User: The target is an XRE-family transcriptional regulator from Bacilli, perhaps just one domain of it; such proteins typically bind DNA through a helix-turn-helix. The binder is a nanobody, numbered sequentially along the chain shown.
Target sequence: MNKTIGKNITTRRHQLKMTQEQLAELSNLSVNYISKIERGTTPNISAKTLYRLAKGLNVPMENLLKEETTYTTNIGPYQQQLETFLNQYPREEAEQLSKSILKLLKSQLPITKES
Starting nanobody: QVKLEESGGGLVQAGGSLRLSCAASGSLSSDYYMGWFRQAPGKEREFVADISLGDGSTYYADSVKGRFTIYRDNYKNTVYLQMNSLKPEDTAVYYCNAGGPYRREDYWGQGTQVTVSS

Predicted complex (target, then binder):
Amino acid sequence: MNKTIGKNITTRRHQLKMTQEQLAELSNLSVNYISKIERGTTPNISAKTLYRLAKGLNVPMENLLKEETTYTTNIGPYQQQLETFLNQYPREEAEQLSKSILKLLKSQLPITKES
Amino acid sequence: QVKLEESGGGLVQAGGSLRLSCAASGSLSSDYYMGWFRQAPGKEREFVADISLGDGSTYYADSVKGRFTIYRDNYKNTVYLQMNSLKPEDTAVYYCNAGGPYRREDYWGQGTQVTVSS
Repeated sequence: MNKTIGKNITTRRHQLKMTQEQLAELSNLSVNYISKIERGTTPNISAKTLYRLAKGLNVPMENLLKEETTYTTNIGPYQQQLETFLNQYPREEAEQLSKSILKLLKSQLPITKES
Repeated sequence: QVKLEESGGGLVQAGGSLRLSCAASGSLSSDYYMGWFRQAPGKEREFVADISLGDGSTYYADSVKGRFTIYRDNYKNTVYLQMNSLKPEDTAVYYCNAGGPYRREDYWGQGTQVTVSS
């Protein structure tokens, strides 16, 4: 459990290109303590501490508790780039682009529609 | 108010040894840890080792286990880092840190340069 929480914090922090010092400032915790949590060497992590970290990382607290799935780690670099590219647009424009991309892909790569 | 002063950095050849010292002025809670972080150019600061001021438990980063030893002088408010079998990748500014879990209890020294030549 503690190693899972620490790994999730490290992963999310790196996704945000955030240092431990920046997370410490946002969560009002010490760098030493964040380092211990990320290493999984903290014996007990209170719900209040998890809440502070989740707020600093801009995620729901439950996301820090979840075990990673293999599906997330199996996407390739181009799928990741596509997501990043679409995120550059405002939400409504990104959705419209995604809708157009899906329409094109379905016309080229038919998917079985039978249930 | 707690102030930390590092010493013992310098230039050493690969395979050599250095001992860093960190002296604390002021009172530190027995619930605190003291230890060391390091930062190489262009990298984020990373944990090296710490020691509990309560029970003396030590923890080491995987990259330094077996080569570095942290210990405390029970007579003085001083923590030492013995660094043996130094490698060029150990080159960094080493920062002493002491504190508890909250940001207001987080104290840092100014850093001491360690340079390991090949």
Where does the nanobody sit, and what holds it there?

Expert: It sits on a largely helical face of the target, rich in positive charge: Arg13, Lys36, Arg39, Lys48 and Arg52. Glu21 and Glu25 add negative spots, and a loop through Asn28, Leu29 and Ser30 leads to Val31, Asn32 and Tyr33. On the binder, CDR3 residues 100 to 106 cover that loop, CDR2's Asp50 forms salt bridges with Lys36 and Arg39, and framework residues Glu44 and Arg45 pair with Arg13 and Glu21. Both the structures and the verdicts on binding are computed from predicted models, not measured, so real binding remains unknown.

User: Round 1 is R103F, in CDR3. The binder's Arg103 packs on the target's Glu25 and Asn28 and shares a backbone hydrogen bond with Asn28. What does phenylalanine do?

Expert: It is predicted to impair binding, so the start stays the best design so far. The model finds no reliable placement for Phe103. A likely reason is lost charge: arginine suits a spot beside Glu25, and phenylalanine is neutral.

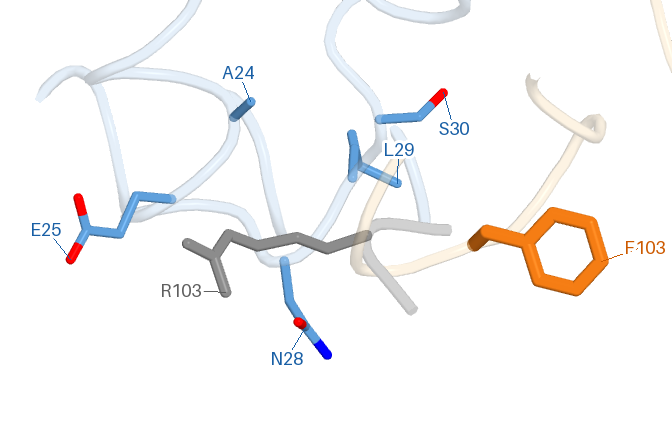
Close-up of R103F, with the old side chain in gray, the new one in orange and the target's Ala24, Glu25, Asn28, Leu29 and Ser30 in blue. Dashes in these pictures mark polar contacts in a single prediction; a bond that most other predictions lack is treated as absent in the text.

User: Round 2 makes three replacements in the start: Y33T in CDR1, D50N in CDR2 and P101A in CDR3. How does the trio fare?

Expert: It is a poorer predicted binder, and the start is kept. Tyr33 packed on the target's Lys36; Thr33 instead hydrogen-bonds to Lys36 and, through its backbone, to Asn32. Ala101 keeps Pro101's contacts with Ser30 and Tyr33. Asn50, however, has only slight contact with Lys36 and Arg39, where Asp50 had salt bridges. Losing that negative charge may explain the result, though the three changes can't be separated.

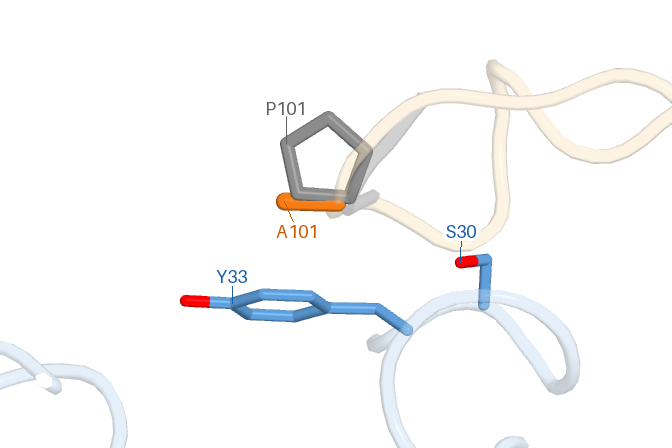
Close-up of P101A beside the target's Ser30 and Tyr33.

User: Round 3 is Y102F, again on the start. Tyr102, in CDR3, packs on the target's Leu29 and Arg52. Does removing its hydroxyl matter?

Expert: Hardly: the replacement is predicted to be tolerated, with binding about level, and the start is retained. Phe102 packs on the same two residues, so the ring probably matters more here than the hydroxyl.

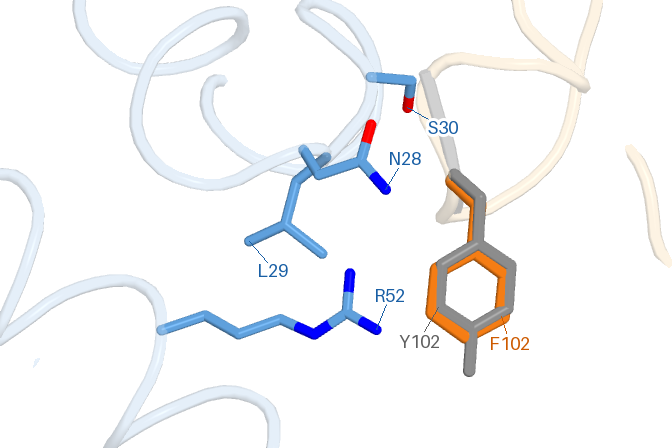
Close-up of Y102F with the target's Asn28, Leu29, Ser30 and Arg52.

User: Round 4 is P101W, on the start. Pro101 packs on the target's Tyr33 and shares a backbone hydrogen bond with Ser30. Can tryptophan take over?

Expert: It is predicted to be severely damaging, and the start remains the best design so far. Trp101 has no dependable modelled position. Its bulk may be too much for this spot, though that is only an inference.

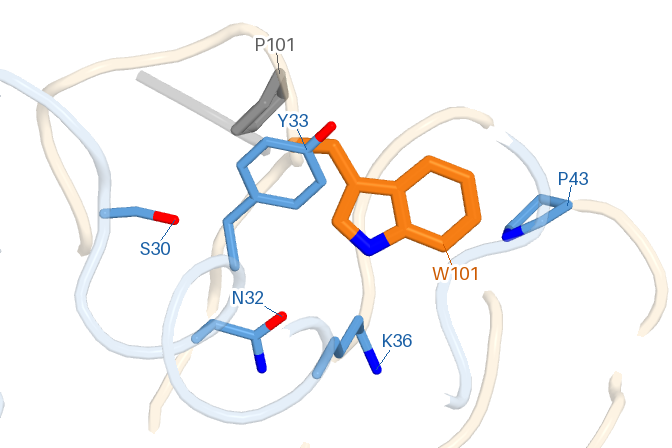
Close-up of P101W with the target's Ser30, Asn32, Tyr33, Lys36 and Pro43.

User: Round 5 tries a smaller aromatic at the same place in the start: P101F. What happens?

Expert: Binding is predicted to stay about the same, so P101F is tolerated but not carried forward. Phe101 keeps the backbone hydrogen bond with Ser30 and the packing on Tyr33, while neighboring Tyr102 loses its packing on Leu29. Phenylalanine seems to fit where the larger tryptophan does not.

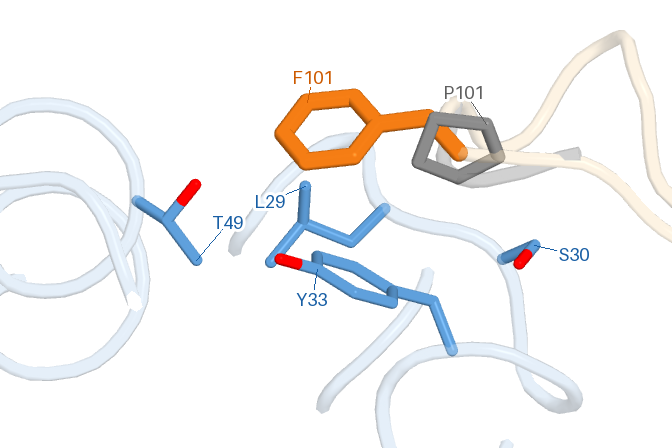
Close-up of P101F with the target's Leu29, Ser30, Tyr33 and Thr49.

User: Round 6 returns to Arg103 in the start, with R103T. Would a small polar residue serve?

Expert: No, it is predicted to impair binding, and the start stands. As with phenylalanine, the model can't place residue 103 reliably. Threonine is polar but has neither arginine's length nor its charge, which again points to a role for arginine near Glu25.

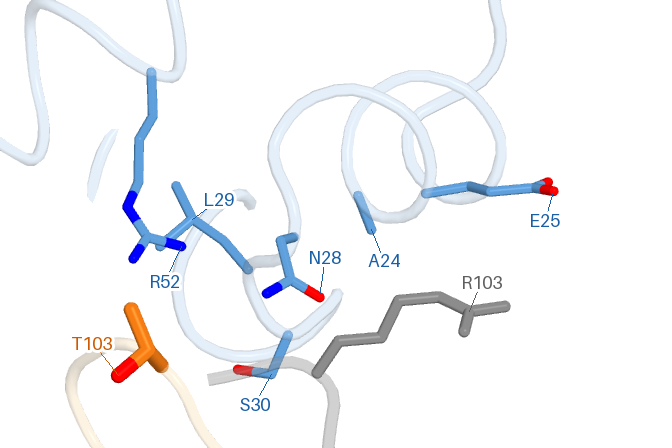
Close-up of R103T with the target's Ala24, Glu25, Asn28, Leu29, Ser30 and Arg52.

User: Round 7 is D106E, on the start. Asp106, late in CDR3, packs on the target's Ser30, and its side chain hydrogen-bonds to Val31's backbone. What does a longer acid do?

Expert: It is predicted to be advantageous, and the D106E design becomes the best so far. Glu106 packs on both Ser30 and Val31, and its side chain hydrogen-bonds to the backbone of Val31 and Asn32. The extra length, with the charge kept, probably allows the wider reach. Asp50 meanwhile gives up its salt bridge with Arg39 and gains a hydrogen bond to Asn32.

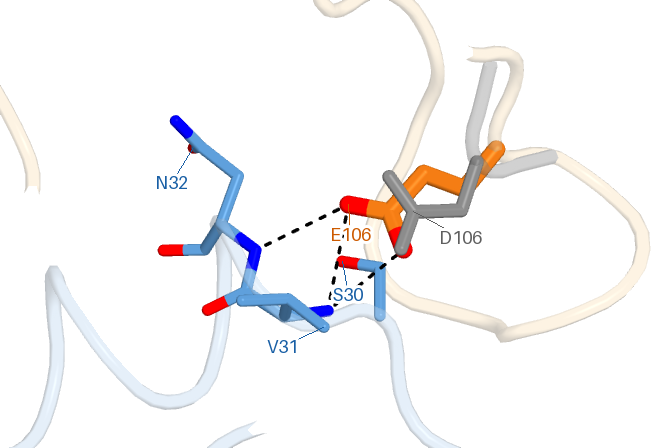
Close-up of D106E with the target's Ser30, Val31 and Asn32.

User: Round 8 changes that new best at three positions: Y33D in CDR1, plus E105D and E106D in CDR3. Where does that lead?

Expert: To a far poorer predicted binder; the D106E design is kept. Tyr33 had only light contact with Asn32, and Asp33 forms a salt bridge with Lys36. But Asp50 loses its own bridge to Lys36, regaining one with Arg39, and Asp106 loses the contacts with Val31's side and Asn32's backbone that glutamate had added. Residue 105 has no lasting target contact either way. The shorter acid at 106 may contribute, but the loss can't be assigned to one change.

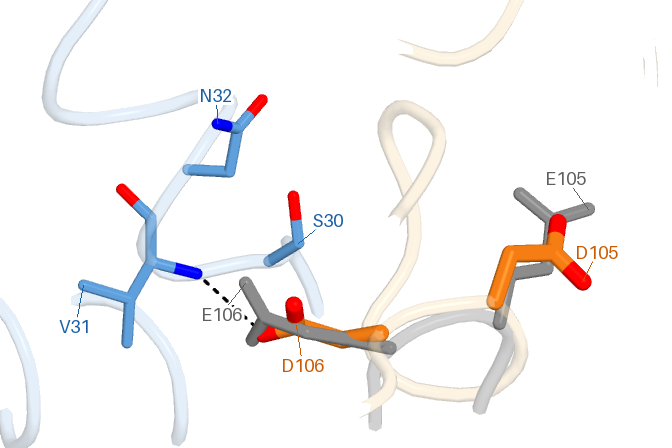
Close-up of E106D and E105D with the target's Ser30, Val31 and Asn32.

User: Round 9 is Y102W, alone on the best design so far. Does a larger aromatic suit Leu29 and Arg52?

Expert: Not in this setting: it is predicted to be highly damaging and is not carried forward. Trp102 keeps no lasting contact with the target, and Gly100 loses its backbone hydrogen bond to Ser30. Asp50 and Tyr59 gain contacts with Arg39, without rescuing the prediction. The added size may disturb the loop.

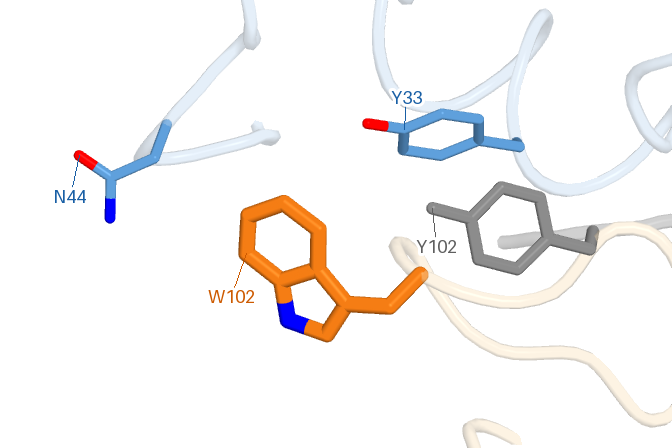
Close-up of Y102W with the target's Tyr33 and Asn44.

User: Round 10 is D50G, on the best design so far. CDR2's Asp50 now has a salt bridge with Lys36 and a hydrogen bond to Asn32. What if the side chain goes?

Expert: Binding is predicted to be impaired, so Asp50 stays. Gly50 makes no lasting contact, and further losses include Glu44's salt bridge with Arg13 and Glu106's packing on Val31. Glycine has no side chain to offer Lys36 a charge, which probably accounts for part of this.

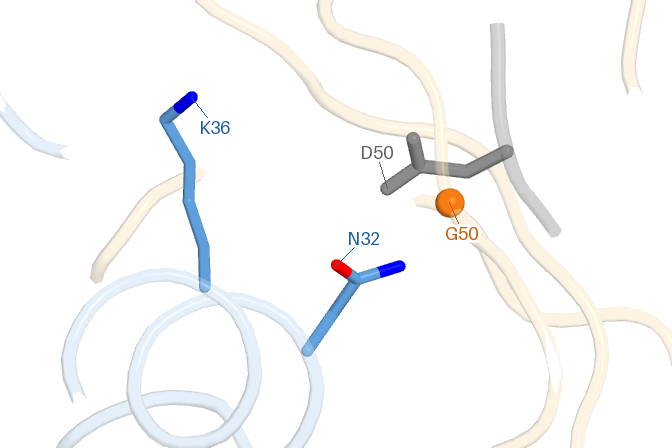
Close-up of D50G with the target's Asn32 and Lys36.

User: Round 11 puts a large side chain there instead: D50Y, on the same best design. Better or worse?

Expert: Far worse, by prediction, and Asp50 is retained. Tyr50 gets no trustworthy placement. Tyrosine is bulkier than aspartate and lacks its negative charge; either could be at fault.

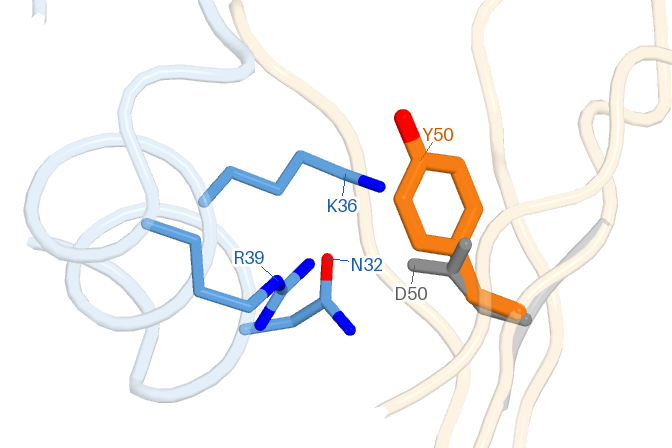
Close-up of D50Y with the target's Asn32, Lys36 and Arg39.

User: Round 12 is E106N, on the best design so far. Can a neutral, shorter side chain replace Glu106 beside Ser30, Val31 and Asn32?

Expert: It is predicted to be strongly damaging, and Glu106 is kept. The model gives Asn106 no settled position. Asparagine is about as long as the starting aspartate but uncharged, so the acid itself seems to matter as well as its length.

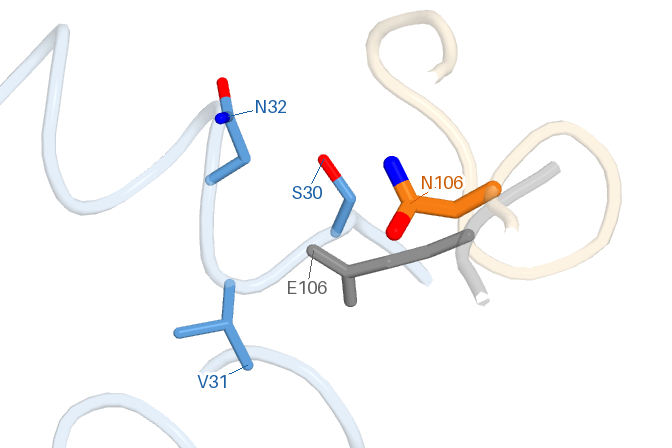
Close-up of E106N with the target's Ser30, Val31 and Asn32.

User: Round 13 is Y33F in CDR1, on the best design so far, where Tyr33 has only light contact with Asn32. What does losing the hydroxyl do here?

Expert: It is predicted to improve binding, so Y33F joins D106E in the new best design. Phe33 packs on Lys36, while Asp50 loses its hydrogen bond to Asn32. A less polar ring may rest more easily against the carbon chain of the lysine.

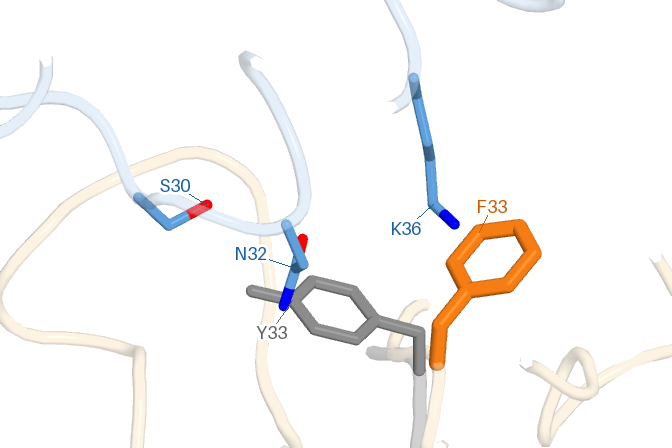
Close-up of Y33F with the target's Ser30, Asn32 and Lys36.

User: Round 14 makes three CDR3 replacements in that design: A98G, Y102F and E106F. What is the result?

Expert: A far poorer predicted binder, so none is carried forward. All three residues lose any reliable placement. Y102F was tolerated in the start and Ala98 had no lasting contact, so suspicion falls on E106F, which swaps an acid for a nonpolar ring. That remains unproven.

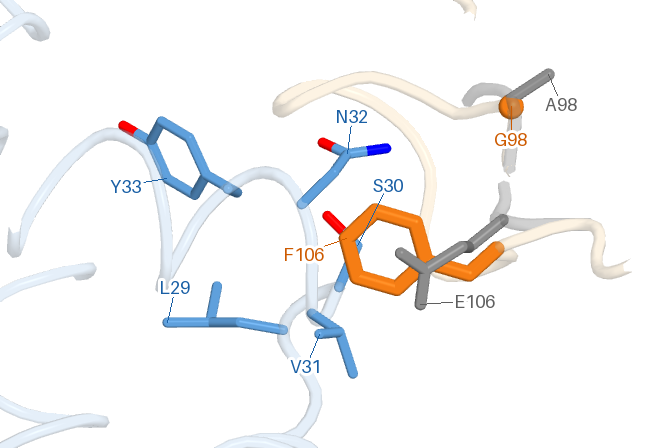
Close-up of E106F and A98G with the target's Leu29, Ser30, Val31, Asn32 and Tyr33.

User: Round 15 again uses E106F, now with G99A and Y102I, on the best design so far. Does this combination hold up?

Expert: It is predicted to be severely damaging, and the best design is unchanged. Again the model can't place the altered residues with confidence. Losing the acid at 106 is a plausible cause, but isoleucine also removes the aromatic ring at 102, and the effects can't be separated.

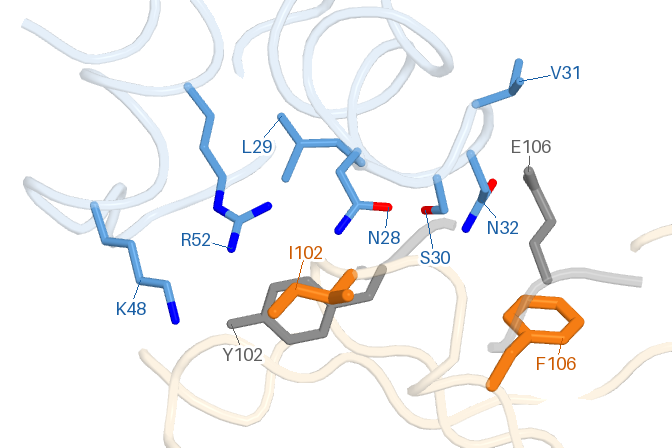
Close-up of Y102I and E106F with the target's Asn28, Leu29, Ser30, Val31, Asn32, Lys48 and Arg52.

User: Round 16 combines F33L in CDR1 with R103I and E106D in CDR3, on the best design so far. What do these do?

Expert: Together they are predicted to impair binding badly, and all three are dropped. Leu33 still packs on Lys36, and Ile103 on Glu25 and Asn28, but Ile103 loses the backbone hydrogen bond with Asn28. Asp106 has the narrower reach seen before, and Asp50 loses its salt bridge with Lys36. Fewer polar and charged contacts may explain the drop, without singling out a culprit.

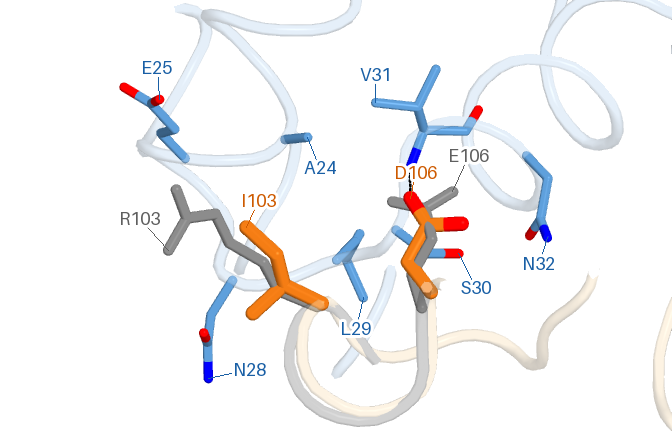
Close-up of R103I and E106D with the target's Ala24, Glu25, Asn28, Leu29, Ser30, Val31 and Asn32.

User: Round 17 brings Y59E in CDR2 together with P101Q and Y102W in CDR3, on the best design so far. Tyr59 only grazes Thr41. How does this trio fare?

Expert: It is a better predicted binder, and all three replacements enter the new best design. Glu59 forms salt bridges with Lys36 and Arg39 and hydrogen-bonds to Thr41. Gln101 keeps proline's contacts with Ser30 and Tyr33. Trp102 packs on Leu29, Lys48 and Arg52, unlike in round 9. A new negative charge facing two positive residues is a likely help, but the trio shares the credit.

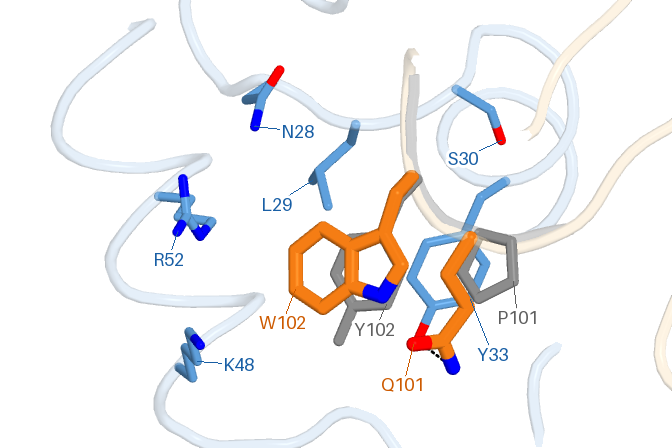
Close-up of Y102W and P101Q with the target's Asn28, Leu29, Ser30, Tyr33, Lys48 and Arg52.

User: Round 18 is Q101P, which restores proline in the new best design. Does glutamine matter?

Expert: Apparently little: binding is predicted to be about unchanged, so the replacement is tolerated and Gln101 stays. Pro101 makes the same contacts with Ser30 and Tyr33, and Glu44 gains packing on Thr19. In this setting, neither side chain has a clear advantage.

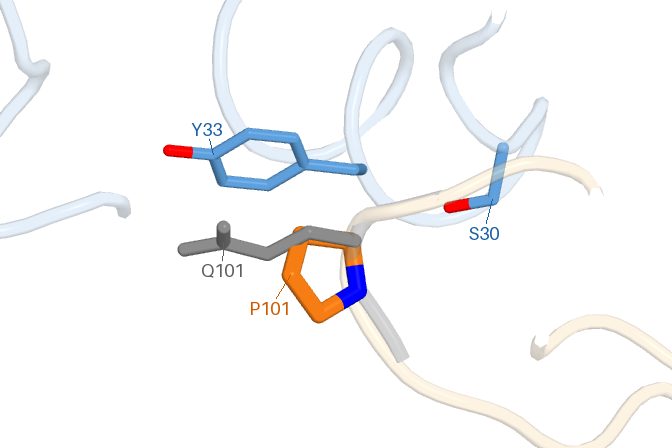
Close-up of Q101P with the target's Ser30 and Tyr33.

User: Which design is best overall?

Expert: The one from round 17, predicted to be a far better binder than the start. It carries Y33F, Y59E, P101Q, Y102W and D106E.
Final nanobody: QVKLEESGGGLVQAGGSLRLSCAASGSLSSDYFMGWFRQAPGKEREFVADISLGDGSTEYADSVKGRFTIYRDNYKNTVYLQMNSLKPEDTAVYYCNAGGQWRREEYWGQGTQVTVSS

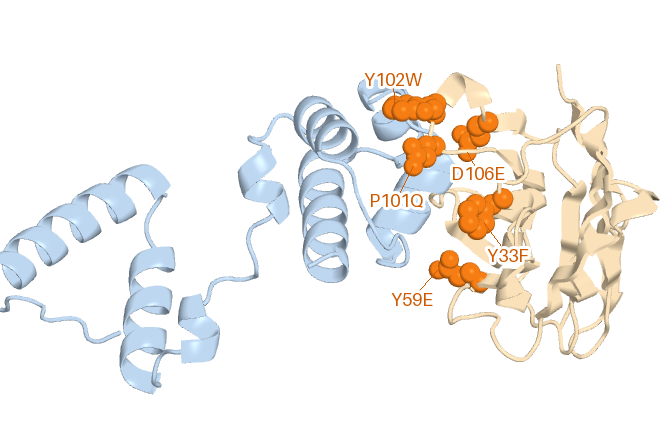
The whole final complex, with the target in pale blue, the binder in pale orange, and the side chains that differ from the start as orange spheres.

User: What, then, does this target want from a binder?

Expert: The predictions favor negative charge facing the target's Lys36 and Arg39. Asp50 should stay: glycine and tyrosine there are each predicted to be damaging, and asparagine appears only in a losing trio. Glu59 looks helpful, though it is tested only alongside other changes.

Position 106 favors a long acid, glutamate over aspartate, reaching the backbone of Val31 and Asn32. Asparagine fares far worse, and phenylalanine appears only in losing combinations.

Position 103 favors arginine, near Glu25 and Asn28; phenylalanine and threonine each impair predicted binding, and isoleucine is seen only in a losing trio. Position 33 favors phenylalanine over tyrosine against Lys36, while threonine, aspartate and leucine there are untested alone.

Position 102 suits an aromatic ring over Leu29 and Arg52, but tryptophan depends on its surroundings: damaging alone in round 9, part of a gain in round 17. Position 101 accepts proline or glutamine in the final setting, and phenylalanine in the start, but tryptophan there is best avoided.